# Swapping side chains in a minibinder against a polyketide cyclase

The target is a polyketide cyclase from Gammaproteobacteria.

Target sequence: MSNNESLGIIKQLDGQYVATLEREIEHKVENVWSMLVDSSHLLEWLAPGTIELRVGGSAKLDFVDSGIIIDSKVSAFEEEKILEYSWSGPGEPERPVRWELQSEGGATRLTLRLTCPINEDIARSCAGWEAHLMMLLAAIEGVPIKFPFERFQETREVYKDMILE

Starting binder: MKEEIRELLPELDEDAREVAEVLLEMIDEDEEAGRIKENPAKSVLASGPEPGFAEYFKDNPPLQELLRR

Computed backbone of the complex, before any changes:
């Protein structure tokens, strides 16, 4: 299987970056969904925290070791299909992170859409999410891994080349 | 902060030193782009999901504390 190397794509729309990352996951949609919404699974590949599963629910993630806090609201929700909330803490700009799942028989297509202001480093964000998606894929197989720093650096350089003036 | 990180580089094992050098590079990128914040390391980490640097620095508590400021 080609890895995927199909890294995501980045577009500029209305003063913002919009990036789309995709994965094909050989697990049923309900299993992939639990990785995105269950606190016991979120801590395995992303961060400790809780997400209230409804539009207007709170989304709180706490990256204890670095002091980074996500504290925002769910802006879109559809069970096993759509989850969106902002990747931001108090006083920060809106940075929507939107998860979409589509069932494909016994597998799932996961799409992650990232939006952030044009003055932010979208390449760093994309590379970080690529690395965390690798952690998700390992965790759903029952063998969590630590952040894959070498892959983060490799993809960061590729994404930086995509951002041309 | 960058100078404090640089002073710790010789004390790090090779993997941790590589990660710390990348953190310094990302701080420089933010400074060049005018994205300077009160805590440069936290600013670097906030633009996407936290990269898990603390695991790489577990044997250097001074560096771990710099990330938590």
């Amino acid at each position: 299987m080609s890895n995927n190397e199909s890294l995501g794509i980045i577009k500029q729309l209305d003063g913002q970056y919009v990036a789309t990352l995709e994965r094909e996951i050989e697990h049923k949609v309900e299993n992939v969904w639990s990785m995105l919404v269950d606190s016991s699974h979120l801590l395995e590949w992303l961060a400790p925290g809780t997400i209230e599963l409804r539009v207007g629910g709170s989304a709180k993630l706490d990256f204890v070791d670095s002091g980074i806090i996500i504290d925002s609201k769910v802006s879109a929700f559809e069970e096993e299909k759509i989850l969106e909330y902002s990747w931001s803490g108090p006083g920060e700009p809106e940075r929507p992170v939107r998860w979409e799942l589509q069932s494909e028989g016994g597998a799932t297509r996961l799409t992650l859409r990232l939006t952030c202001p044009i003055n932010e480093d979208i390449a760093r964000s994309c590379a970080g999410w690529e690395a965390h998606l690798m952690m998700l894929l390992a965790a759903i197989e029952g063998v969590p891994i630590k952040f894959p720093f070498e892959r983060f650096q490799e993809t960061r350089e590729v994404y930086k080349d995509m951002i041309l003036e | 902060m960058k100078e404090e990180i640089r002073e710790l580089l010789p004390e790090l094992d090779e993997d941790a030193r590589e990660v710390a050098e990348v953190l310094l590079e990302m701080i420089d990128e933010d400074e060049e782009a005018g994205r300077i914040k009160e805590n440069p390391a936290k600013s670097v980490l906030a633009s996407g999901p936290e990269p898990g640097f603390a695991e790489y620095f577990k044997d250097n508590p001074p560096l771990q504390e710099l990330l938590r400021r």

Nothing here was measured in a lab: every structure and every outcome is a computational prediction.

## 1. E29L and L45A

The binder's E29, in helix 2, forms salt bridges with the target's R124, R156 and K160, while L45, in helix 3, rests against target I68. The predicted verdict on E29L with L45A is that they destabilize binding.

A45 still reaches I68, but L29 only grazes R156 and K160. Taking a carboxylate away from this basic patch is the likely cost, though the smaller alanine may contribute.

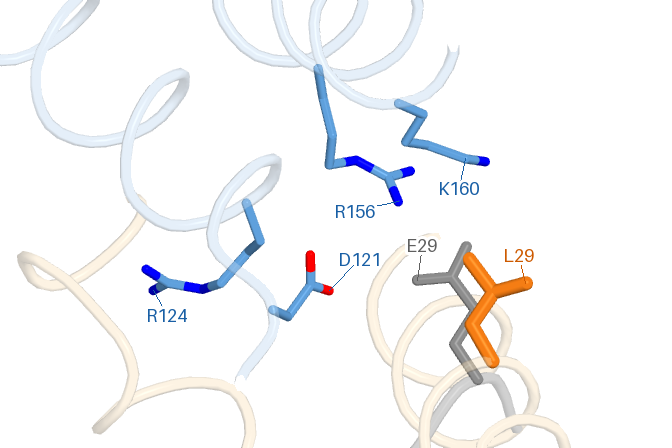
E29L beside target D121, R124, R156 and K160, with the old side chain gray, the new one orange and target residues blue. Each close-up shows one of several predicted models, with close polar atoms joined by dashes; the text follows the consensus of the predictions, so the two can differ.

## 2. V22Y and F53M

V22, in helix 2, touches the target's F149 and Q153, and F53, in helix 4, also meets F149. If V22Y and F53M are introduced, binding is predicted to improve.

Y22 adds contact with target F152 and a hydrogen bond to R156, while M53 spreads across F147, F149 and F152. Fuller coverage of these aromatic rings probably explains the gain. This mutant becomes the parent sequence.

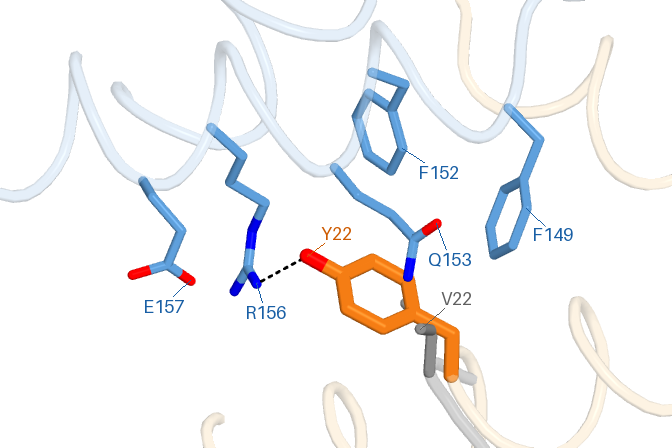
V22Y with target F149, F152, Q153 and R156.

## 3. D30R and L45R

D30, in helix 2, pairs with the target's R124 despite lying near acidic D121, and L45 now just brushes target S66 and I68. Against the parent sequence, the D30R/L45R mutant loses heavily on predicted affinity.

The binder shifts its pose. R45 finds a salt bridge with target E92, but R30 has no stable partner, and Y22 loses its bond to R156. Reversing a charge beside R124 may be what dislodges the binder, although R45 could also pull it aside.

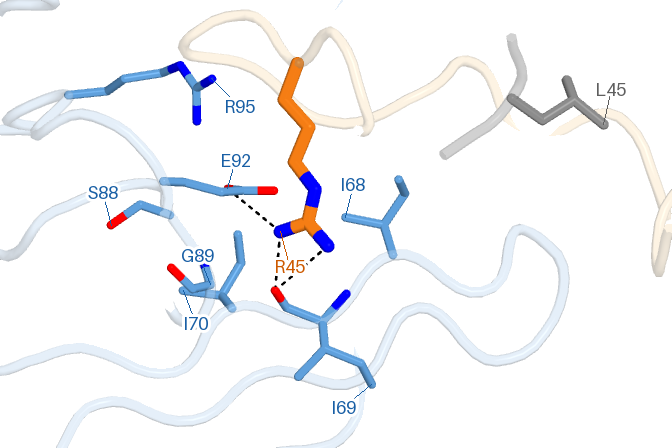
L45R, with the old binder laid onto the new pose, near target I68, I69, E92 and R95.

## 4. P49S and E50D

The binder's loop residue P49 nestles among the target's W87, G128, W129 and H132, and E50, in helix 4, lies against R124 and F152. Together, P49S and E50D are predicted to be neutral for binding.

S49 keeps W87, W129 and the backbone hydrogen bond to H132, while D50 trades R124 for F147. That backbone bond may matter more than the proline ring. The parent sequence is unchanged.

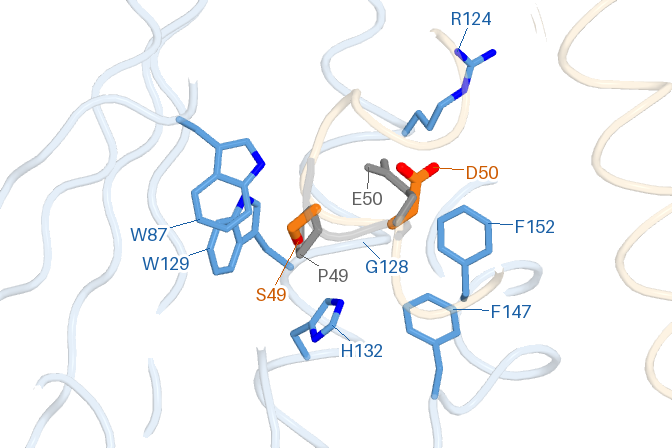
P49S and E50D among target W87, R124, W129, H132, F147 and F152.

## 5. Y56T and L67K

Y56, in helix 4, lies along the target's K146, F147 and F149 and hydrogen-bonds to the F147 backbone. L67, in helix 5, touches target S66. With Y56T and L67K introduced, binding is expected to weaken sharply.

The pose moves, leaving T56 skimming target L43 and D65 and K67 without a lasting contact. Threonine has neither tyrosine's reach nor its flat face, so an anchor is probably gone, though K67 may share the blame.

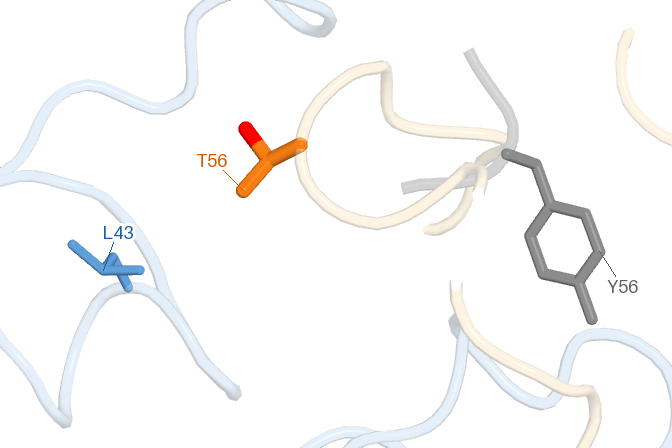
Y56T, with the old binder laid onto the new pose, near target L43.

## 6. D30Y and L67S

D30 holds its salt bridge to the target's R124, and L67 leans on target S66. Compared with the parent sequence, the D30Y/L67S mutant loses on predicted affinity.

Y30 hydrogen-bonds to target D121 and S67 to the backbone of S66, but the salt bridge disappears. As with D30R, new polar contacts seem not to replace the acid facing R124. The loss of leucine could count too.

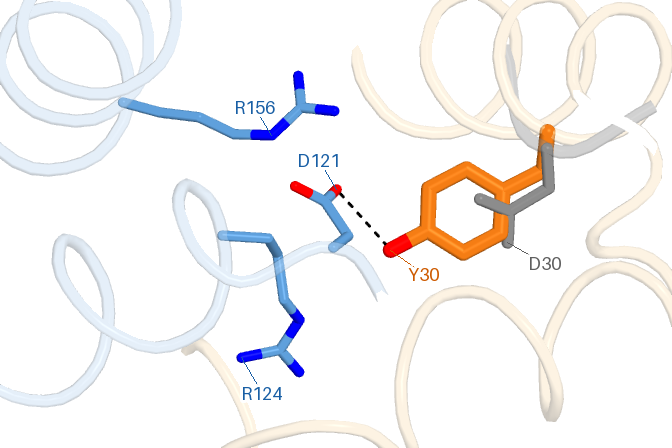
D30Y beside target D121, R124 and R156.

## 7. P51A and Q64L

P51, in helix 4, sits against the target's F63 and I68, while Q64, in helix 5, hydrogen-bonds to target D65. The computed verdict on P51A with Q64L is that they stabilize binding.

A51 keeps the same neighbors, L64 rests on D65, and the binder's R68 gains a hydrogen bond to the D65 backbone. These modest changes do not clearly explain the gain, though alanine may let the helix settle more comfortably. Both swaps enter the parent sequence.

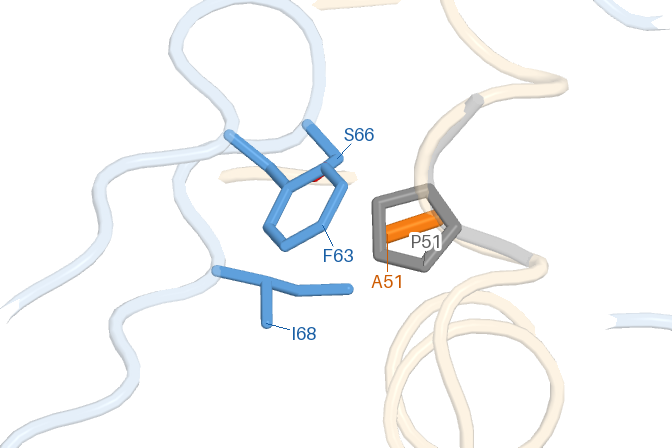
P51A against target F63, S66 and I68.

## 8. E29D and G48K

E29 bridges to the target's R156 and K160, and the loop residue G48 makes a backbone hydrogen bond to target W87. If E29D and G48K are introduced, predicted binding falls steeply.

The shorter D29 keeps only R156. K48 pairs with target E120 but comes close to positively charged R124, and both the W87 bond and binder S47's backbone bond to S125 vanish. The loop probably needs glycine to lie this close, and shortening the acid may compound the damage.

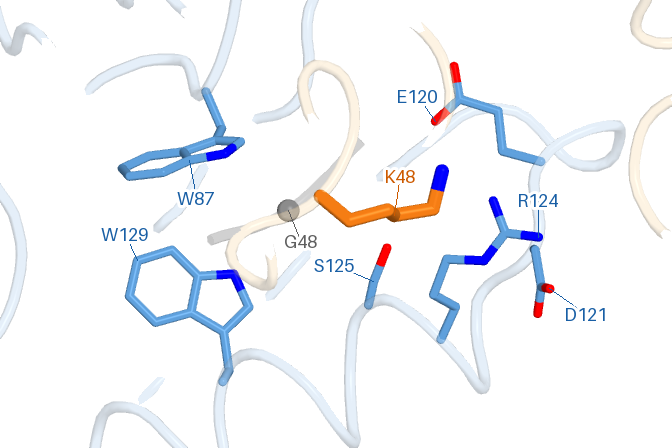
G48K among target W87, E120, D121, R124 and S125.

## 9. E55Q and R68K

E55, in helix 4, touches the target's K146, and R68, in helix 5, hydrogen-bonds to the backbone of target V64 and D65. Against the parent sequence, the E55Q/R68K mutant ties on predicted affinity.

Q55 stays on K146 and adds a bond to the F147 backbone, while K68 gives up arginine's bonds and rests on S66. Either the changes offset each other or neither matters much. Neither swap is kept.

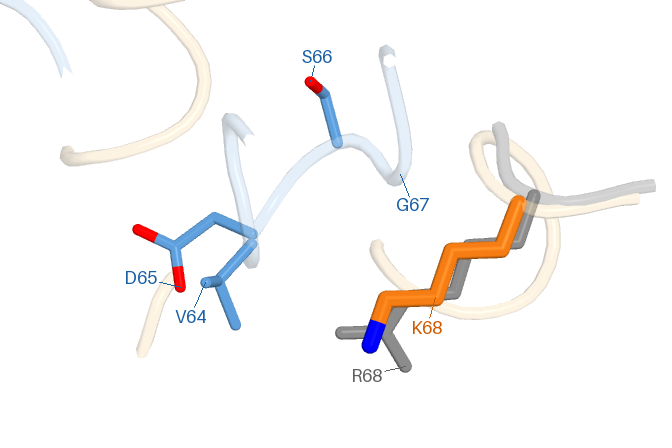
R68K beside target V64, D65, S66 and G67.

## 10. S47G and E50K

The loop residue S47 makes a backbone hydrogen bond to the target's S125, and E50 lies against R124 and F152. S47G with E50K comes out neutral for modelled binding.

G47 nearly lets go of S125, but binder A46 picks up a backbone bond to W87, perhaps compensating. K50 keeps glutamate's neighbors despite its opposite charge, suggesting that this position supplies contact surface more than electrostatics. The parent sequence stands.

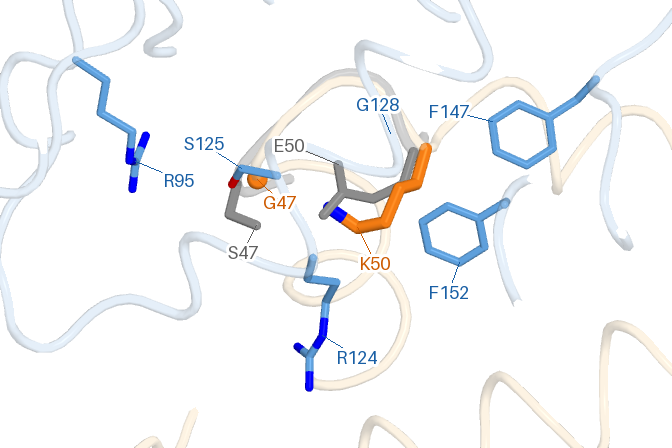
E50K and S47G with target R124, S125 and F152.

## 11. G48M and R68W

G48 bonds through its backbone to the target's W87, and R68 to the main chain of target V64 and D65. Introducing G48M and R68W is predicted to weaken binding.

W68 keeps the D65 bond and covers S66 and G67. M48 reaches R124, G128 and F152, but the W87 bond goes, and binder E50 loses its hold on R124 and F152. As with lysine, a long side chain at 48 appears to disrupt the loop's seating, although tryptophan's share is unknown.

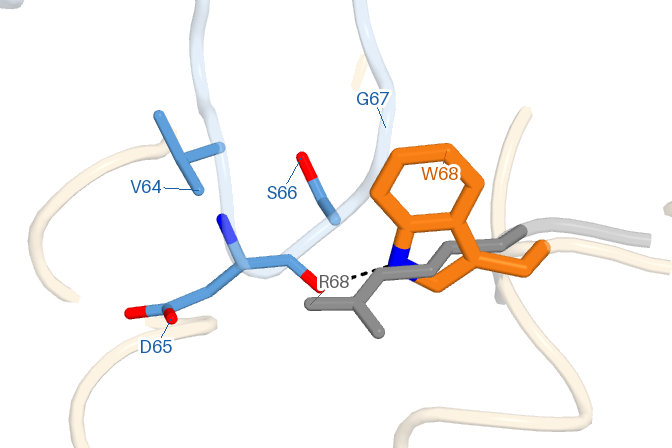
R68W beside target V64, D65, S66 and G67.

## 12. M53W and E55T

M53 contacts the target's F147, F149 and F152, and E55 lies along K146. Next to the parent sequence, the M53W/E55T mutant loses on predicted affinity.

W53 meets the same rings, so its bulk brings no new partner. T55 leaves K146 and only brushes D65. Tryptophan may be too rigid here, or threonine too short, since the longer glutamine did stay on K146.

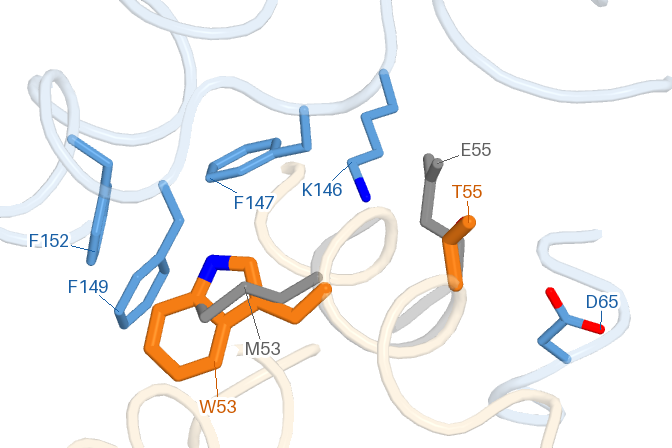
M53W and E55T with target D65, K146, F147, F149 and F152.

## 13. A46F and M53W

A46, in helix 3, touches the target's I68, while M53 sits among target F147, F149 and F152. The pairing of A46F with M53W is predicted to destabilize binding.

F46 extends to I70, S88 and R95, yet binder G48 loses its bond to W87 and A51 comes off I68. The added bulk may prop this region away from the target. W53 has now appeared in two losing mutants, which makes it suspect without isolating it.

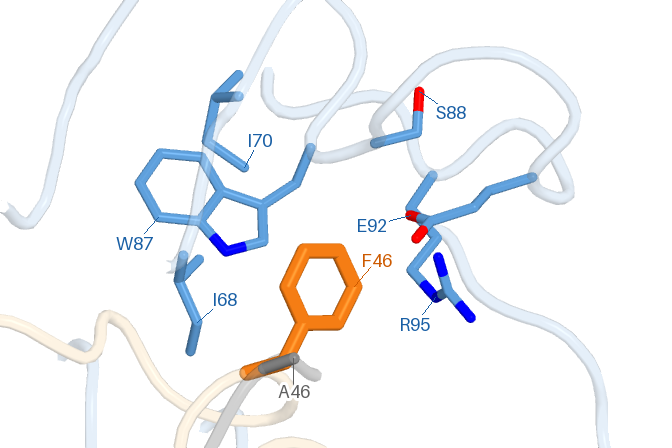
A46F among target I68, I70, S88 and R95.

## 14. Y22F and M53F

Y22 lies against the target's F149, F152, Q153 and R156, hydrogen-bonding to the last, and M53 occupies the adjacent phenylalanine cluster. If Y22F and M53F are introduced, binding is expected to weaken.

Both new rings keep their neighbors, but F22 has no hydroxyl for R156, and binder Y56 loses its packing against F147. The result fits a role for that hydroxyl, a preference for flexible methionine at 53, or both.

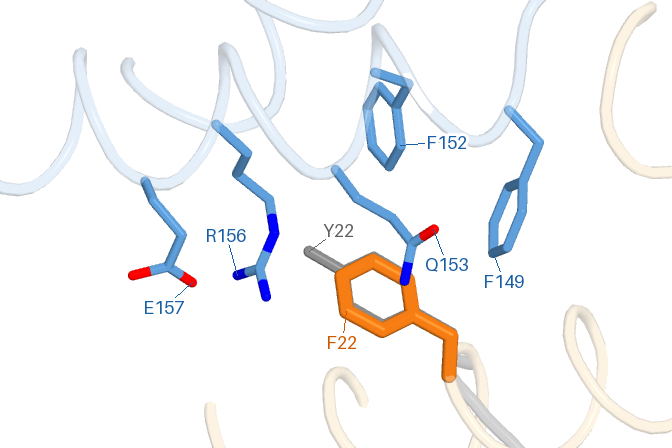
Y22F with target F149, F152, Q153 and R156.

## 15. V19S and K42N

V19, in helix 2, touches the target's F149, and K42, in helix 3, rests on target I68. Against the parent sequence, the V19S/K42N mutant loses on computed affinity.

S19 still meets F149, whereas N42 hardly reaches S66 and I68. Both swaps remove nonpolar surface, valine's methyl groups and lysine's aliphatic stem, which probably leaves these hydrophobic target residues less well covered.

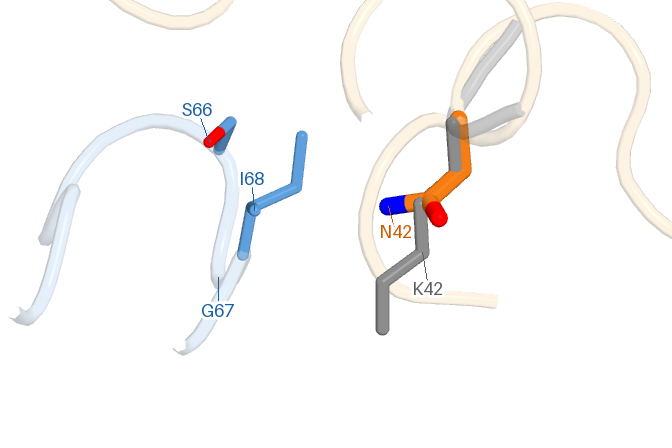
K42N near target S66, G67 and I68.

## 16. A46S and L64K

A46 touches the target's I68, and L64 rests against target D65. The predicted verdict on A46S with L64K is that they stabilize binding.

K64 keeps the contact with D65 and adds a salt bridge. S46 makes a backbone hydrogen bond to target R95, while binder S47 gains contact with R95 and a further bond to S125. Charge pairing and a better seated loop are both plausible contributors. This mutant becomes the parent sequence.

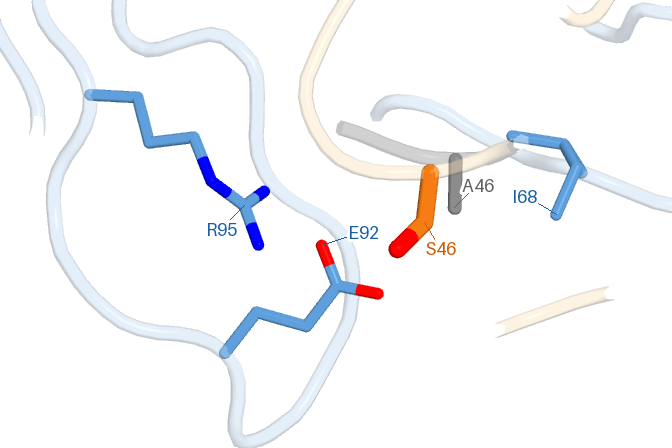
A46S near target I68, E92 and R95.

## 17. A51R and L67I

A51 fits against the target's F63 and I68, and L67 touches target S66. With A51R and L67I introduced, binding is predicted to weaken greatly.

I67 keeps S66. R51 retains F63 but loses I68, and the binder's S46 and S47 both let go of R95. A long, charged side chain on a hydrophobic patch that accommodated proline and alanine seems the likelier culprit.

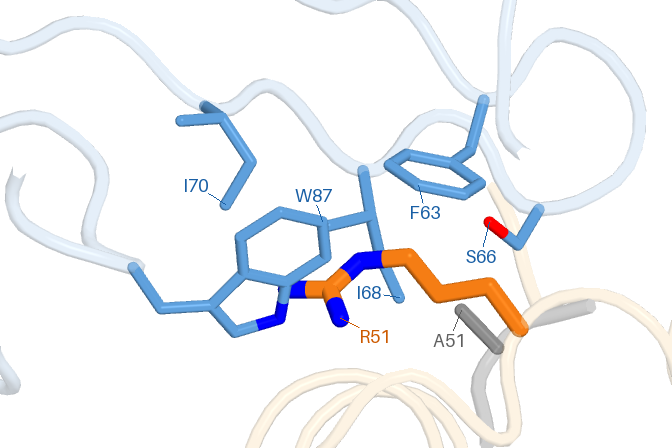
A51R near target F63, S66 and I68.

## 18. P49V and E50I

P49 sits among the target's W87, G128, W129 and H132, with E50 against R124 and F152. Compared with the parent sequence, the P49V/E50I mutant ties on predicted affinity.

V49 preserves W87, W129 and the backbone bond to H132, and I50 adds F147, while binder S46 exchanges R95 for W87. Both positions again look tolerant, and the parent sequence is retained.

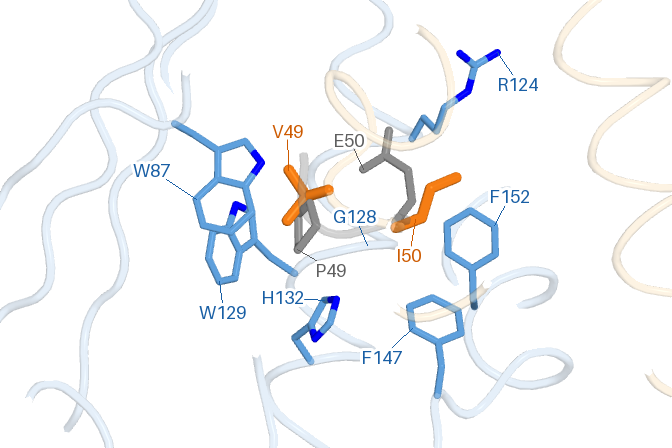
P49V and E50I among target W87, R124, W129, H132, F147 and F152.

## The resulting design

The best design is mutant 16, which carries V22Y, A46S, P51A, F53M and Q64K. Its modelled interface is confident, and it is predicted to bind far better than the starting binder.

Final binder: MKEEIRELLPELDEDAREVAEYLLEMIDEDEEAGRIKENPAKSVLSSGPEAGMAEYFKDNPPLKELLRR

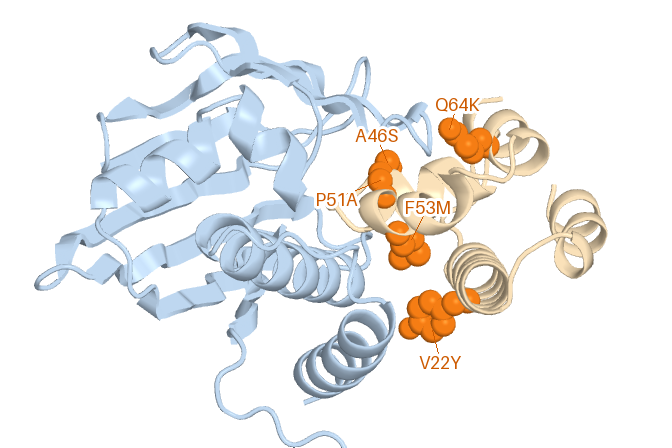
The whole final complex, with the target pale blue, the binder pale orange and side chains that differ from the start as orange spheres.

## What this target wants from a binder

Since swaps came in pairs, each single-position preference is an inference. The predictions favor covering the target's F147, F149 and F152 with binder tyrosines at 22 and 56, which also hydrogen-bond to R156 and the F147 backbone. Methionine at 53 and valine at 19 complete that surface.

They also favor acids at binder positions 29 and 30, facing target R124 and R156, and a lysine at 64 to pair with target D65. Around target F63, I68 and W87, the preference is for small binder residues: serine at 46, glycine at 48 and alanine at 51. These appear to let the loop make its backbone bonds, while the longer K42 reaches over to I68. Binder positions 49 and 50 accept varied side chains.

The changes to avoid, on these predictions, are bulk at 46, 48 or 51, aromatic rings at 53, loss of either acid, and shortening of Y56. A new salt bridge or extra packing is not expected to help if it unseats the loop or moves the whole binder.